Editing a minibinder against a clostridial thiosulfate sulfurtransferase

The target is thiosulfate sulfurtransferase from Clostridia.

Target sequence: MVADVNDVRAAIGKEDAAIVDSRMPERFKGLVEPIDFKKGHIPSAVNFSWKENLKENGELKDIEEIKERFSPLKGKKDIIIYCGSGIDATFNFFTLDELGIKARVYIGSFSDWITYEDNEVIVEVC

Starting binder sequence: GLRKLKRFLRENGLKFDAEGLFVQVDIGKYTISIALMKPNRYKVMVIEKNSKGRIKRVVAYDPFISEEELLKEIKKYLN

Nothing here is measured: all structures and outcomes are computed predictions.

1. What does S to I at binder position 33 do to the interaction with the target? It is predicted to tighten it. On strand 3, serine touches only the target's I87, whereas isoleucine also reaches F94, probably burying more nonpolar surface. The binder's F22 also gains contact with target G86 and I107. This design becomes the template, the best so far, on which further edits are made.

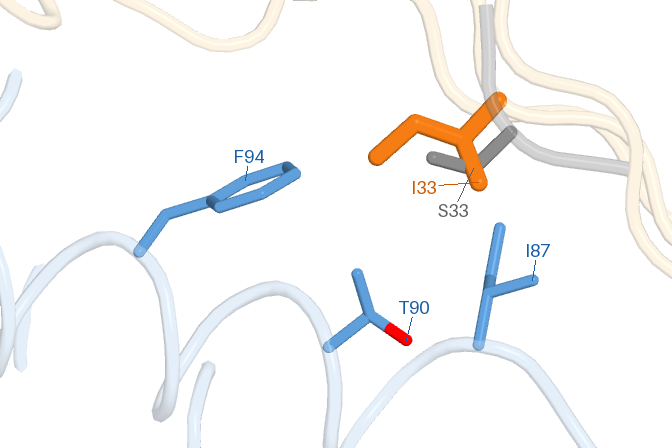
S to I at position 33, with the old side chain gray, the new one orange, and target I87, T90 and F94 blue. Here and below, any dashes link polar atoms that lie close in one sampled model; only those that persist from model to model count as bonds in the text.

2. Are K to R at position 49 and R to K at position 54 likely to hurt the interaction? No, they are expected to help. On strand 4, position 49 goes from having no lasting contact to grazing target F94 and E98, while loop position 54 stays against E98. Both edits preserve positive charge near that glutamate, and such small contact changes hardly explain the gain. Both enter the template.

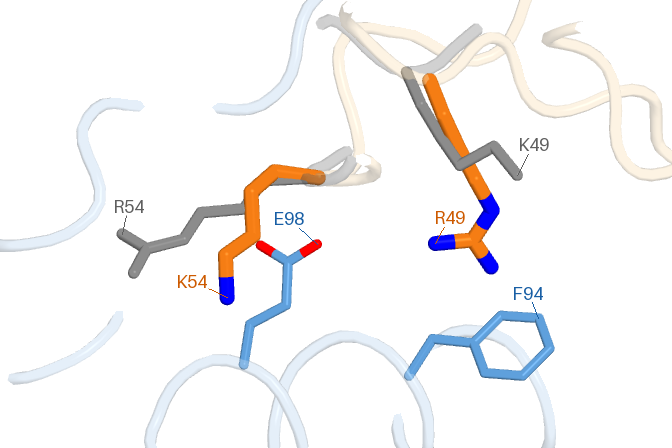
K to R at position 49 and R to K at position 54, with target F94 and E98.

3. Is it true that E to Q at position 19, F to L at position 22 and I to R at position 47 would impair recognition of the target? True, predicted recognition suffers greatly, and no reliable complex emerges. In the template, which stays, binder F22 lies against target G86, I87 and I107, and binder E19 grazes V2. Binder I47 meets target F91 and F94, where a charged arginine may fit poorly, though no edit is tested alone.

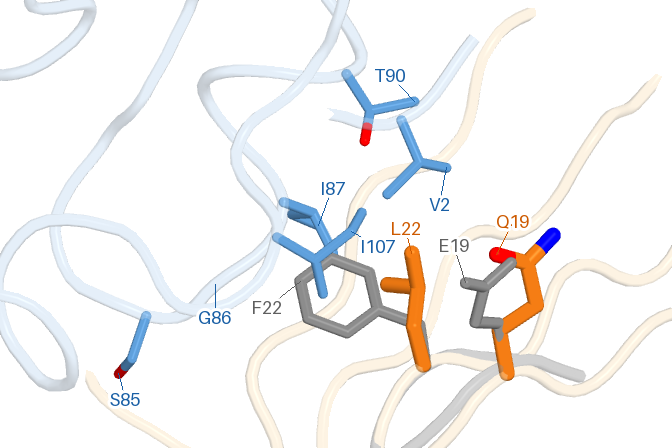
E to Q at position 19 and F to L at position 22, overlaid on the template's pose near target V2, G86, I87 and I107.

4. Do F to Q at position 22 and E to R at position 69 improve binding? Yes, in the prediction. On strand 2, glutamine keeps phenylalanine's contacts with target I87 and I107 and adds hydrogen bonds to T90 and the G86 backbone. Position 69, on helix 2, makes no stable contact either way, so those bonds are the likelier, though unproven, cause. Both edits are carried forward.

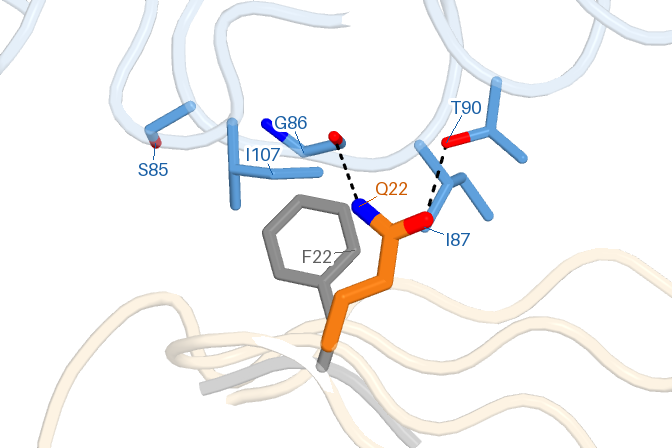
F to Q at position 22, with target G86, I87, T90 and I107.

5. Which way does affinity move with A to I at position 35, I to T at position 55 and R to M at position 57? Sharply downward, as modelled, and the binder cannot be placed with confidence. The template's A35 touches target G86, its I55 nestles among target L60, F91, F94 and E98, and its R57 forms a salt bridge with E59. Crowding, lost nonpolar contact and lost charge pairing could each contribute. The edits are dropped.

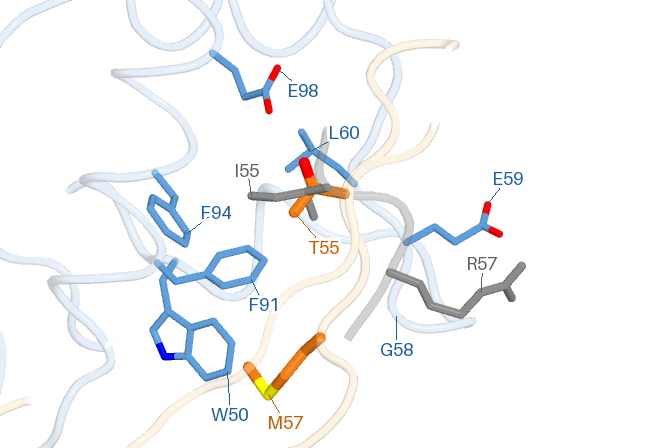
I to T at position 55 and R to M at position 57, with target E59, L60, F91, F94 and E98.

6. What do Q to W at position 22 and K to E at position 54 do to the interaction? They are predicted to loosen it. Tryptophan still hydrogen-bonds to target T90 and touches I107, but gives up the G86 bond and the I87 contact. Glutamate only skims target E98, where lysine rested, perhaps because like charges repel. The template stands.

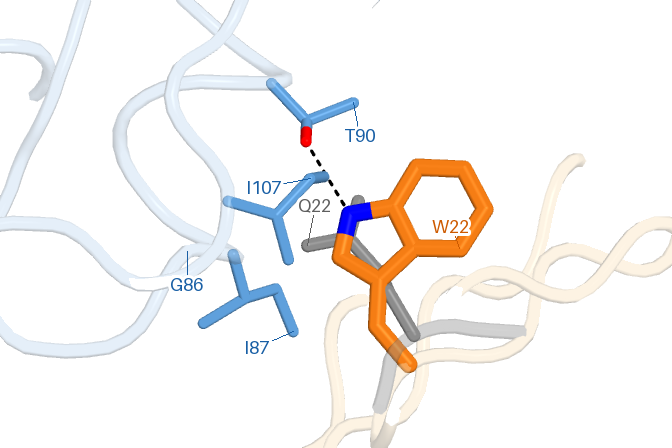
Q to W at position 22, with target G86, I87, T90 and I107.

7. Are I to V at position 33, R to Q at position 57 and Y to V at position 61 likely to hurt? No, the computed interaction stays about the same. Valine 33 keeps isoleucine's contacts with target I87, T90 and F94, and binder Q24 settles against F94. Strand 5 loses its salt bridge to target E59, its hydrogen bond to D88 and most of its contact with W50, so these seem dispensable in this setting. The template is unchanged.

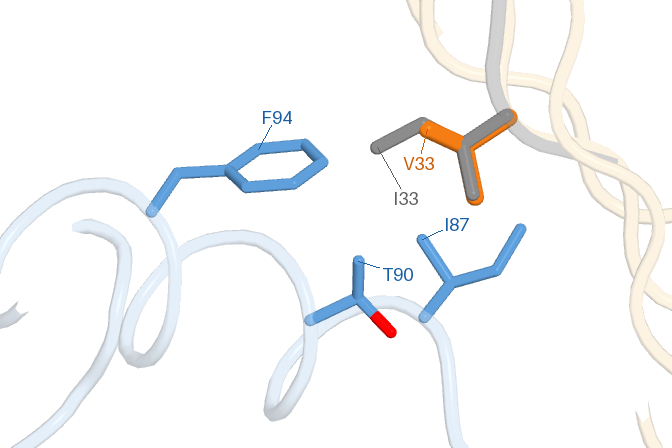
I to V at position 33, with target I87, T90 and F94.

8. Is it true that K to L at position 43, I to V at position 47 and Y to T at position 61 would impair recognition? True, the predicted loss is large. Target D88 loses both its salt bridge from binder K43 and its hydrogen bond from binder Y61, which may leave its charge poorly satisfied. Valine also falls short of target F94, and threonine scarcely reaches W50, so the cost may be shared. None is kept.

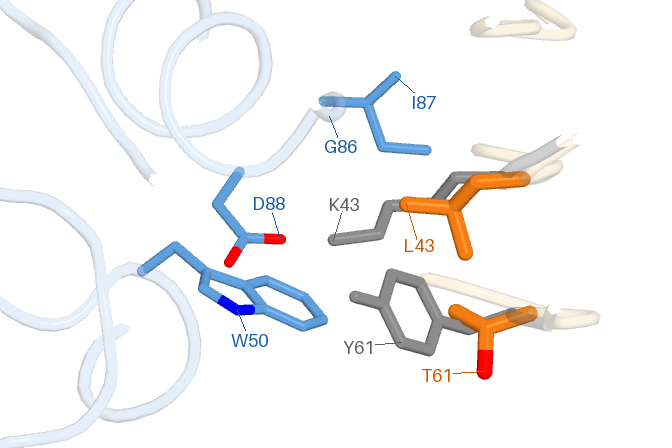
K to L at position 43 and Y to T at position 61, with target W50, I87 and D88.

9. Do L to F at position 21, M to F at position 45 and R to F at position 49 improve binding? No, predicted binding is far worse, with no dependable arrangement of the chains. In the template, positions 21 and 49 make little or no contact, while M45 on strand 4 fits against target W50, I87 and F91. A rigid ring may not fit where flexible methionine does, but the other edits cannot be ruled out. All are discarded.

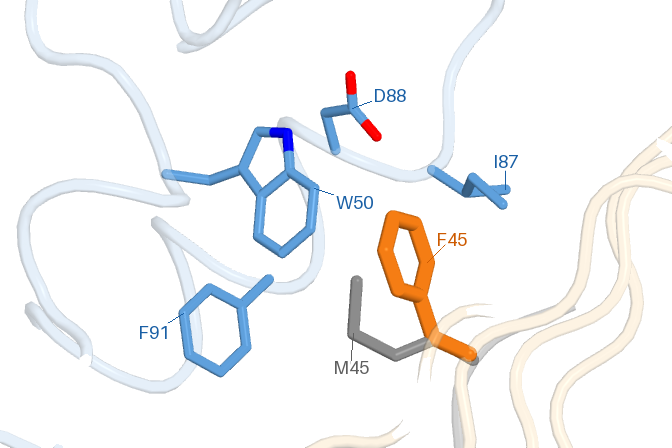
M to F at position 45, with target W50, I87, D88 and F91.

10. Which way does affinity move with L to K at position 21 and R to L at position 57? The prediction moves steeply downward, leaving the binder's placement uncertain. Leucine cannot form arginine's salt bridge with target E59, but design 7 tolerates that loss, and the binder's loop residue L21 has no regular target contact. The contacts alone do not explain the drop. The template remains.

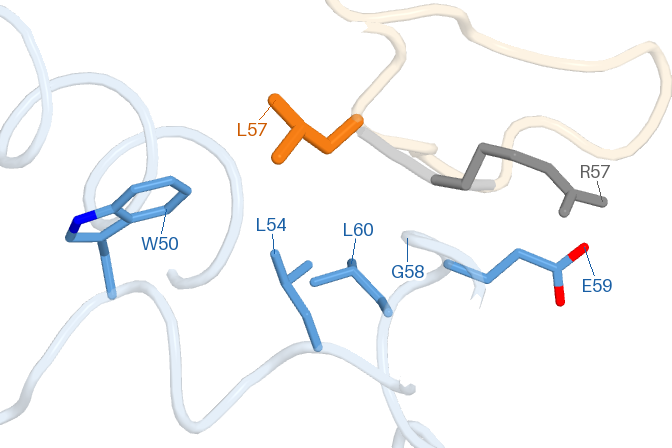
R to L at position 57, with target W50, L54, G58, E59 and L60.

11. What does M to Q at position 45 do to the interaction? It loosens the modelled interaction. Glutamine still touches target I87 and F91 but loses methionine's contact with W50. The two side chains are similar in length, so this lone edit suggests that the site prefers a nonpolar group to an amide, which is costly to bury without hydrogen-bond partners. Methionine stays.

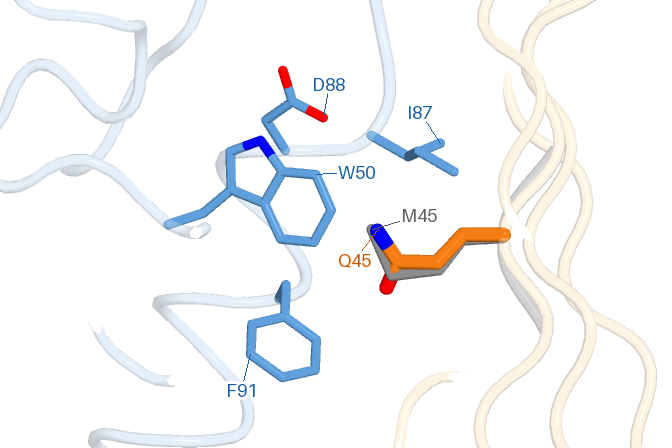
M to Q at position 45, with target W50, I87, D88 and F91.

12. Is Y to W at position 42 likely to hurt the interaction? No, it is expected to stay much the same. Neither ring at this strand 4 position makes lasting contact with the target. The neighboring binder K43 loses its salt bridge to target D88 at no evident cost. The edit is not adopted.

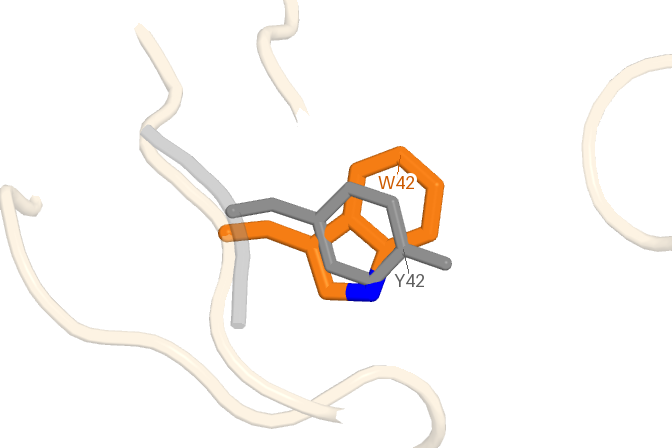
Y to W at position 42, with no target residue close enough to draw.

13. Is it true that G to K at position 28 and V to I at position 44 would impair recognition? Not true, predicted recognition holds steady. Loop position 28 has no stable target contact before or after, and position 44 on strand 4 merely brushes target I87 with either side chain. Both seem peripheral, and the template stays as it is.

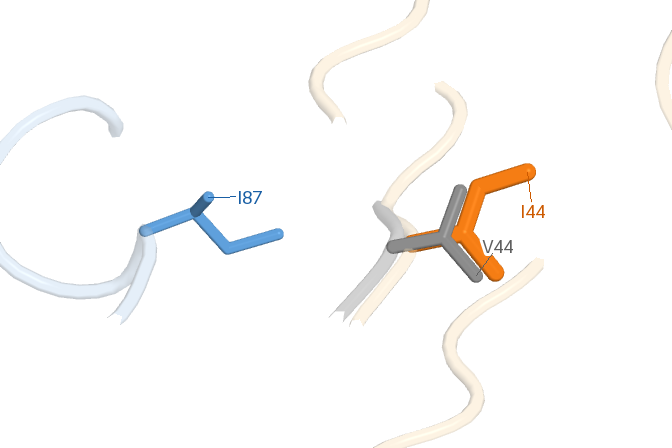
V to I at position 44, with target I87.

14. Do L to E at position 21, I to V at position 47 and I to A at position 55 improve binding? No, computed binding is much worse, and the binder sits differently. Position 47 leaves target F91 and F94, position 55 trades its whole site for target I107, and the new glutamate makes a backbone bond to target G58 beside the like-charged E59. Shrinking both isoleucines plausibly removes the anchor for the earlier pose. The edits are set aside.

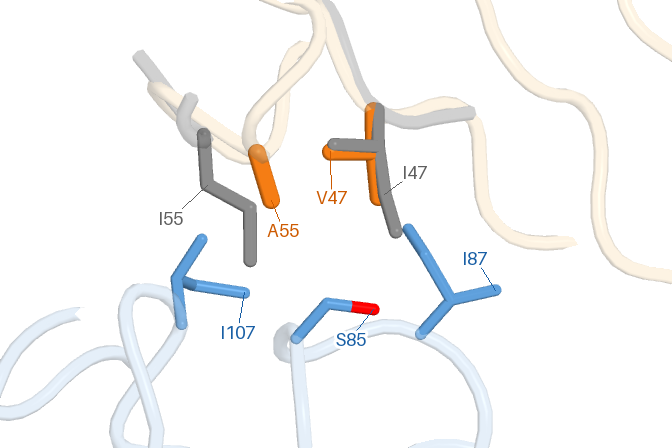
I to V at position 47 and I to A at position 55, with the old binder overlaid on the new pose near target S85, I87 and I107.

15. Which way does affinity move with I to S at position 33 and K to Q at position 43? Downward, by prediction. Serine gives up target T90 and F94, and binder Q22 slips off I87. Glutamine 43 exchanges the salt bridge with target D88 for a hydrogen bond to the I87 backbone. The decline fits a reversal of design 1, although both edits may contribute. Neither is retained.

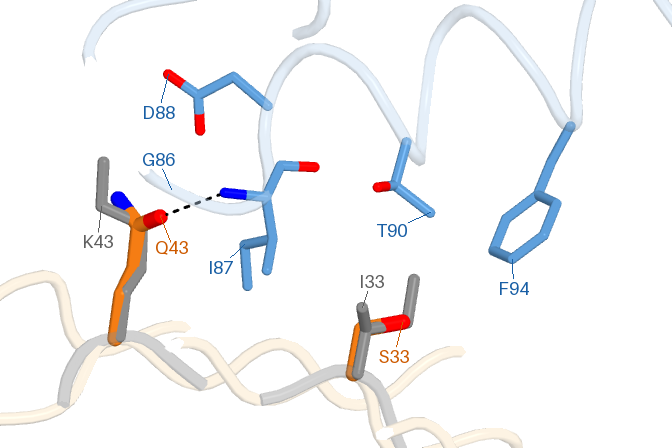
I to S at position 33 and K to Q at position 43, with target I87, D88, T90 and F94.

16. What do Q to V at position 24 and R to L at position 57 do to the interaction? They are predicted to loosen it greatly. Position 24 on strand 2 stays at the fringe, but leucine abandons target E59 for W50, L54, G58 and F91. Binder K56 loses its backbone bond to target L60, and binder K54 leaves E98. Leucine may pull strand 5 out of alignment by tucking into that nonpolar patch, which could also account for design 10. The template stands.

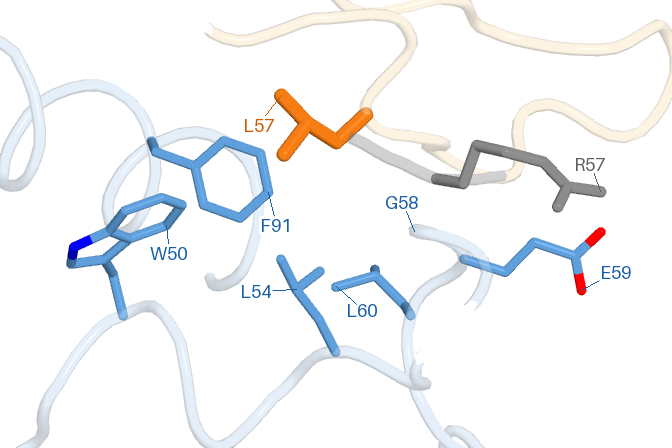
R to L at position 57, with target W50, L54, G58, E59, L60 and F91.

17. Is K to L at position 56 likely to hurt the interaction? No, the modelled interaction holds. This strand 5 residue hydrogen-bonds to target L60 backbone to backbone, and leucine does so just as lysine does, which probably explains why the side chain matters little. The template keeps lysine.

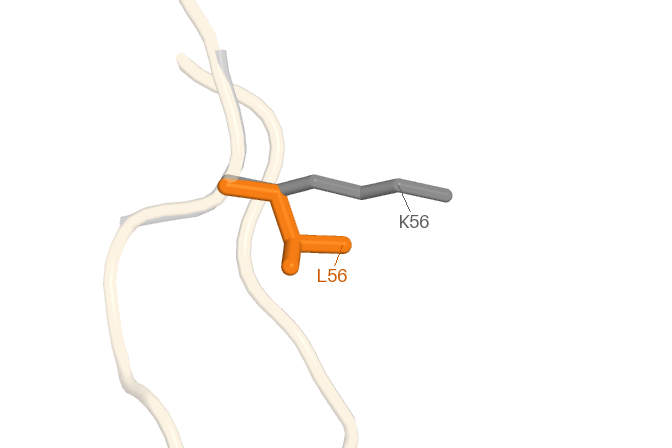
K to L at position 56, with no target residue close enough to draw.

18. Is it true that I to P at position 33 and M to V at position 37 would impair recognition? Not true, predicted recognition is about level. Proline keeps target I87 but loses T90 and F94, valine has less contact with target S85 than methionine, and binder Q22 leaves I87. Binder T31 now meets target F94 and may compensate, though the tolerance is surprising because proline often disrupts strands. Neither edit is carried forward.

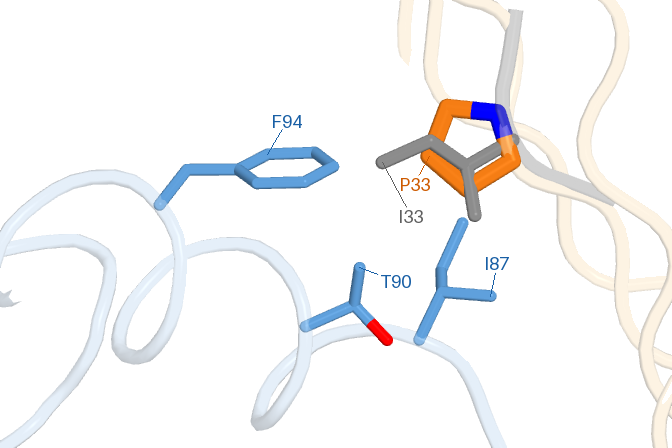
I to P at position 33, with target I87, T90 and F94.

19. Do E to V at position 19, Q to V at position 24 and Y to R at position 61 improve binding? Yes, predicted binding improves. Arginine keeps tyrosine's contact with target W50 and replaces its hydrogen bond to D88 with a salt bridge, while binder K43 loses its own. Position 19 still touches target V2, and position 24 remains marginal. Binder T31 gains target F94, as binder Q22 and A35 lose I87 and G86 respectively. Arginine plausibly suits an acid beside an aromatic ring, but the credit belongs to the three edits together, and all are kept.

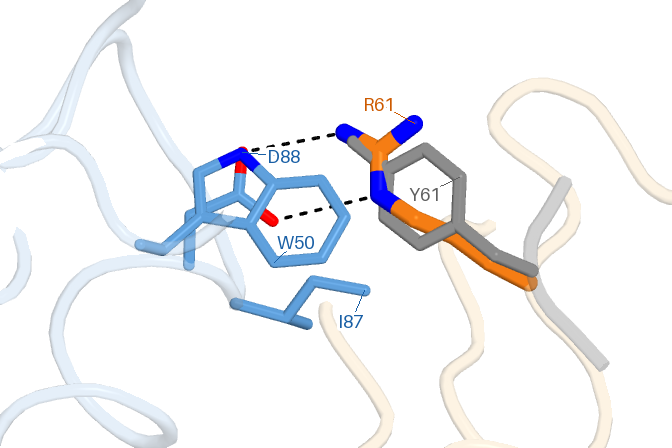
Y to R at position 61, with target W50, I87 and D88.

Design 19 is the best overall, with a confidently modelled interface and far better predicted binding than the start. It carries V19, Q22, V24, I33, R49, K54, R61 and R69.

Final binder sequence: GLRKLKRFLRENGLKFDAVGLQVVVDIGKYTIIIALMKPNRYKVMVIERNSKGKIKRVVARDPFISEERLLKEIKKYLN

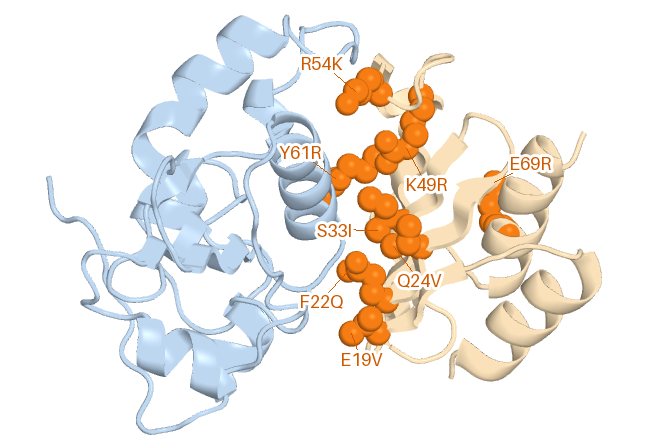
The final complex, with the target pale blue, the binder pale orange, and side chains that differ from the start as orange spheres.

The predictions favor a binder sheet with a nonpolar center covering target W50, I87, F91 and F94. That means flexible methionine at binder position 45 and isoleucine at 47 and at loop position 55. At position 33, isoleucine does better than serine, while valine and proline are tolerated alongside other edits. Binder K56 and V58 secure the edge through backbone bonds to target L60 and G58.

Around that center, the predictions favor matched polar groups on the binder: glutamine at 22 for target G86 and T90, a positive side chain at 54 beside target E98, and a partner for target D88 from position 43 or 61, with R61 filling that role in the best design. Position 57 fares well with arginine or glutamine against target E59.

The predictions argue directly against glutamine at binder position 45. On the less certain evidence of combined edits, they also argue against a ring at 45, smaller or charged residues at 47, smaller residues at 55, leucine or methionine at 57, and leaving target D88 without a partner.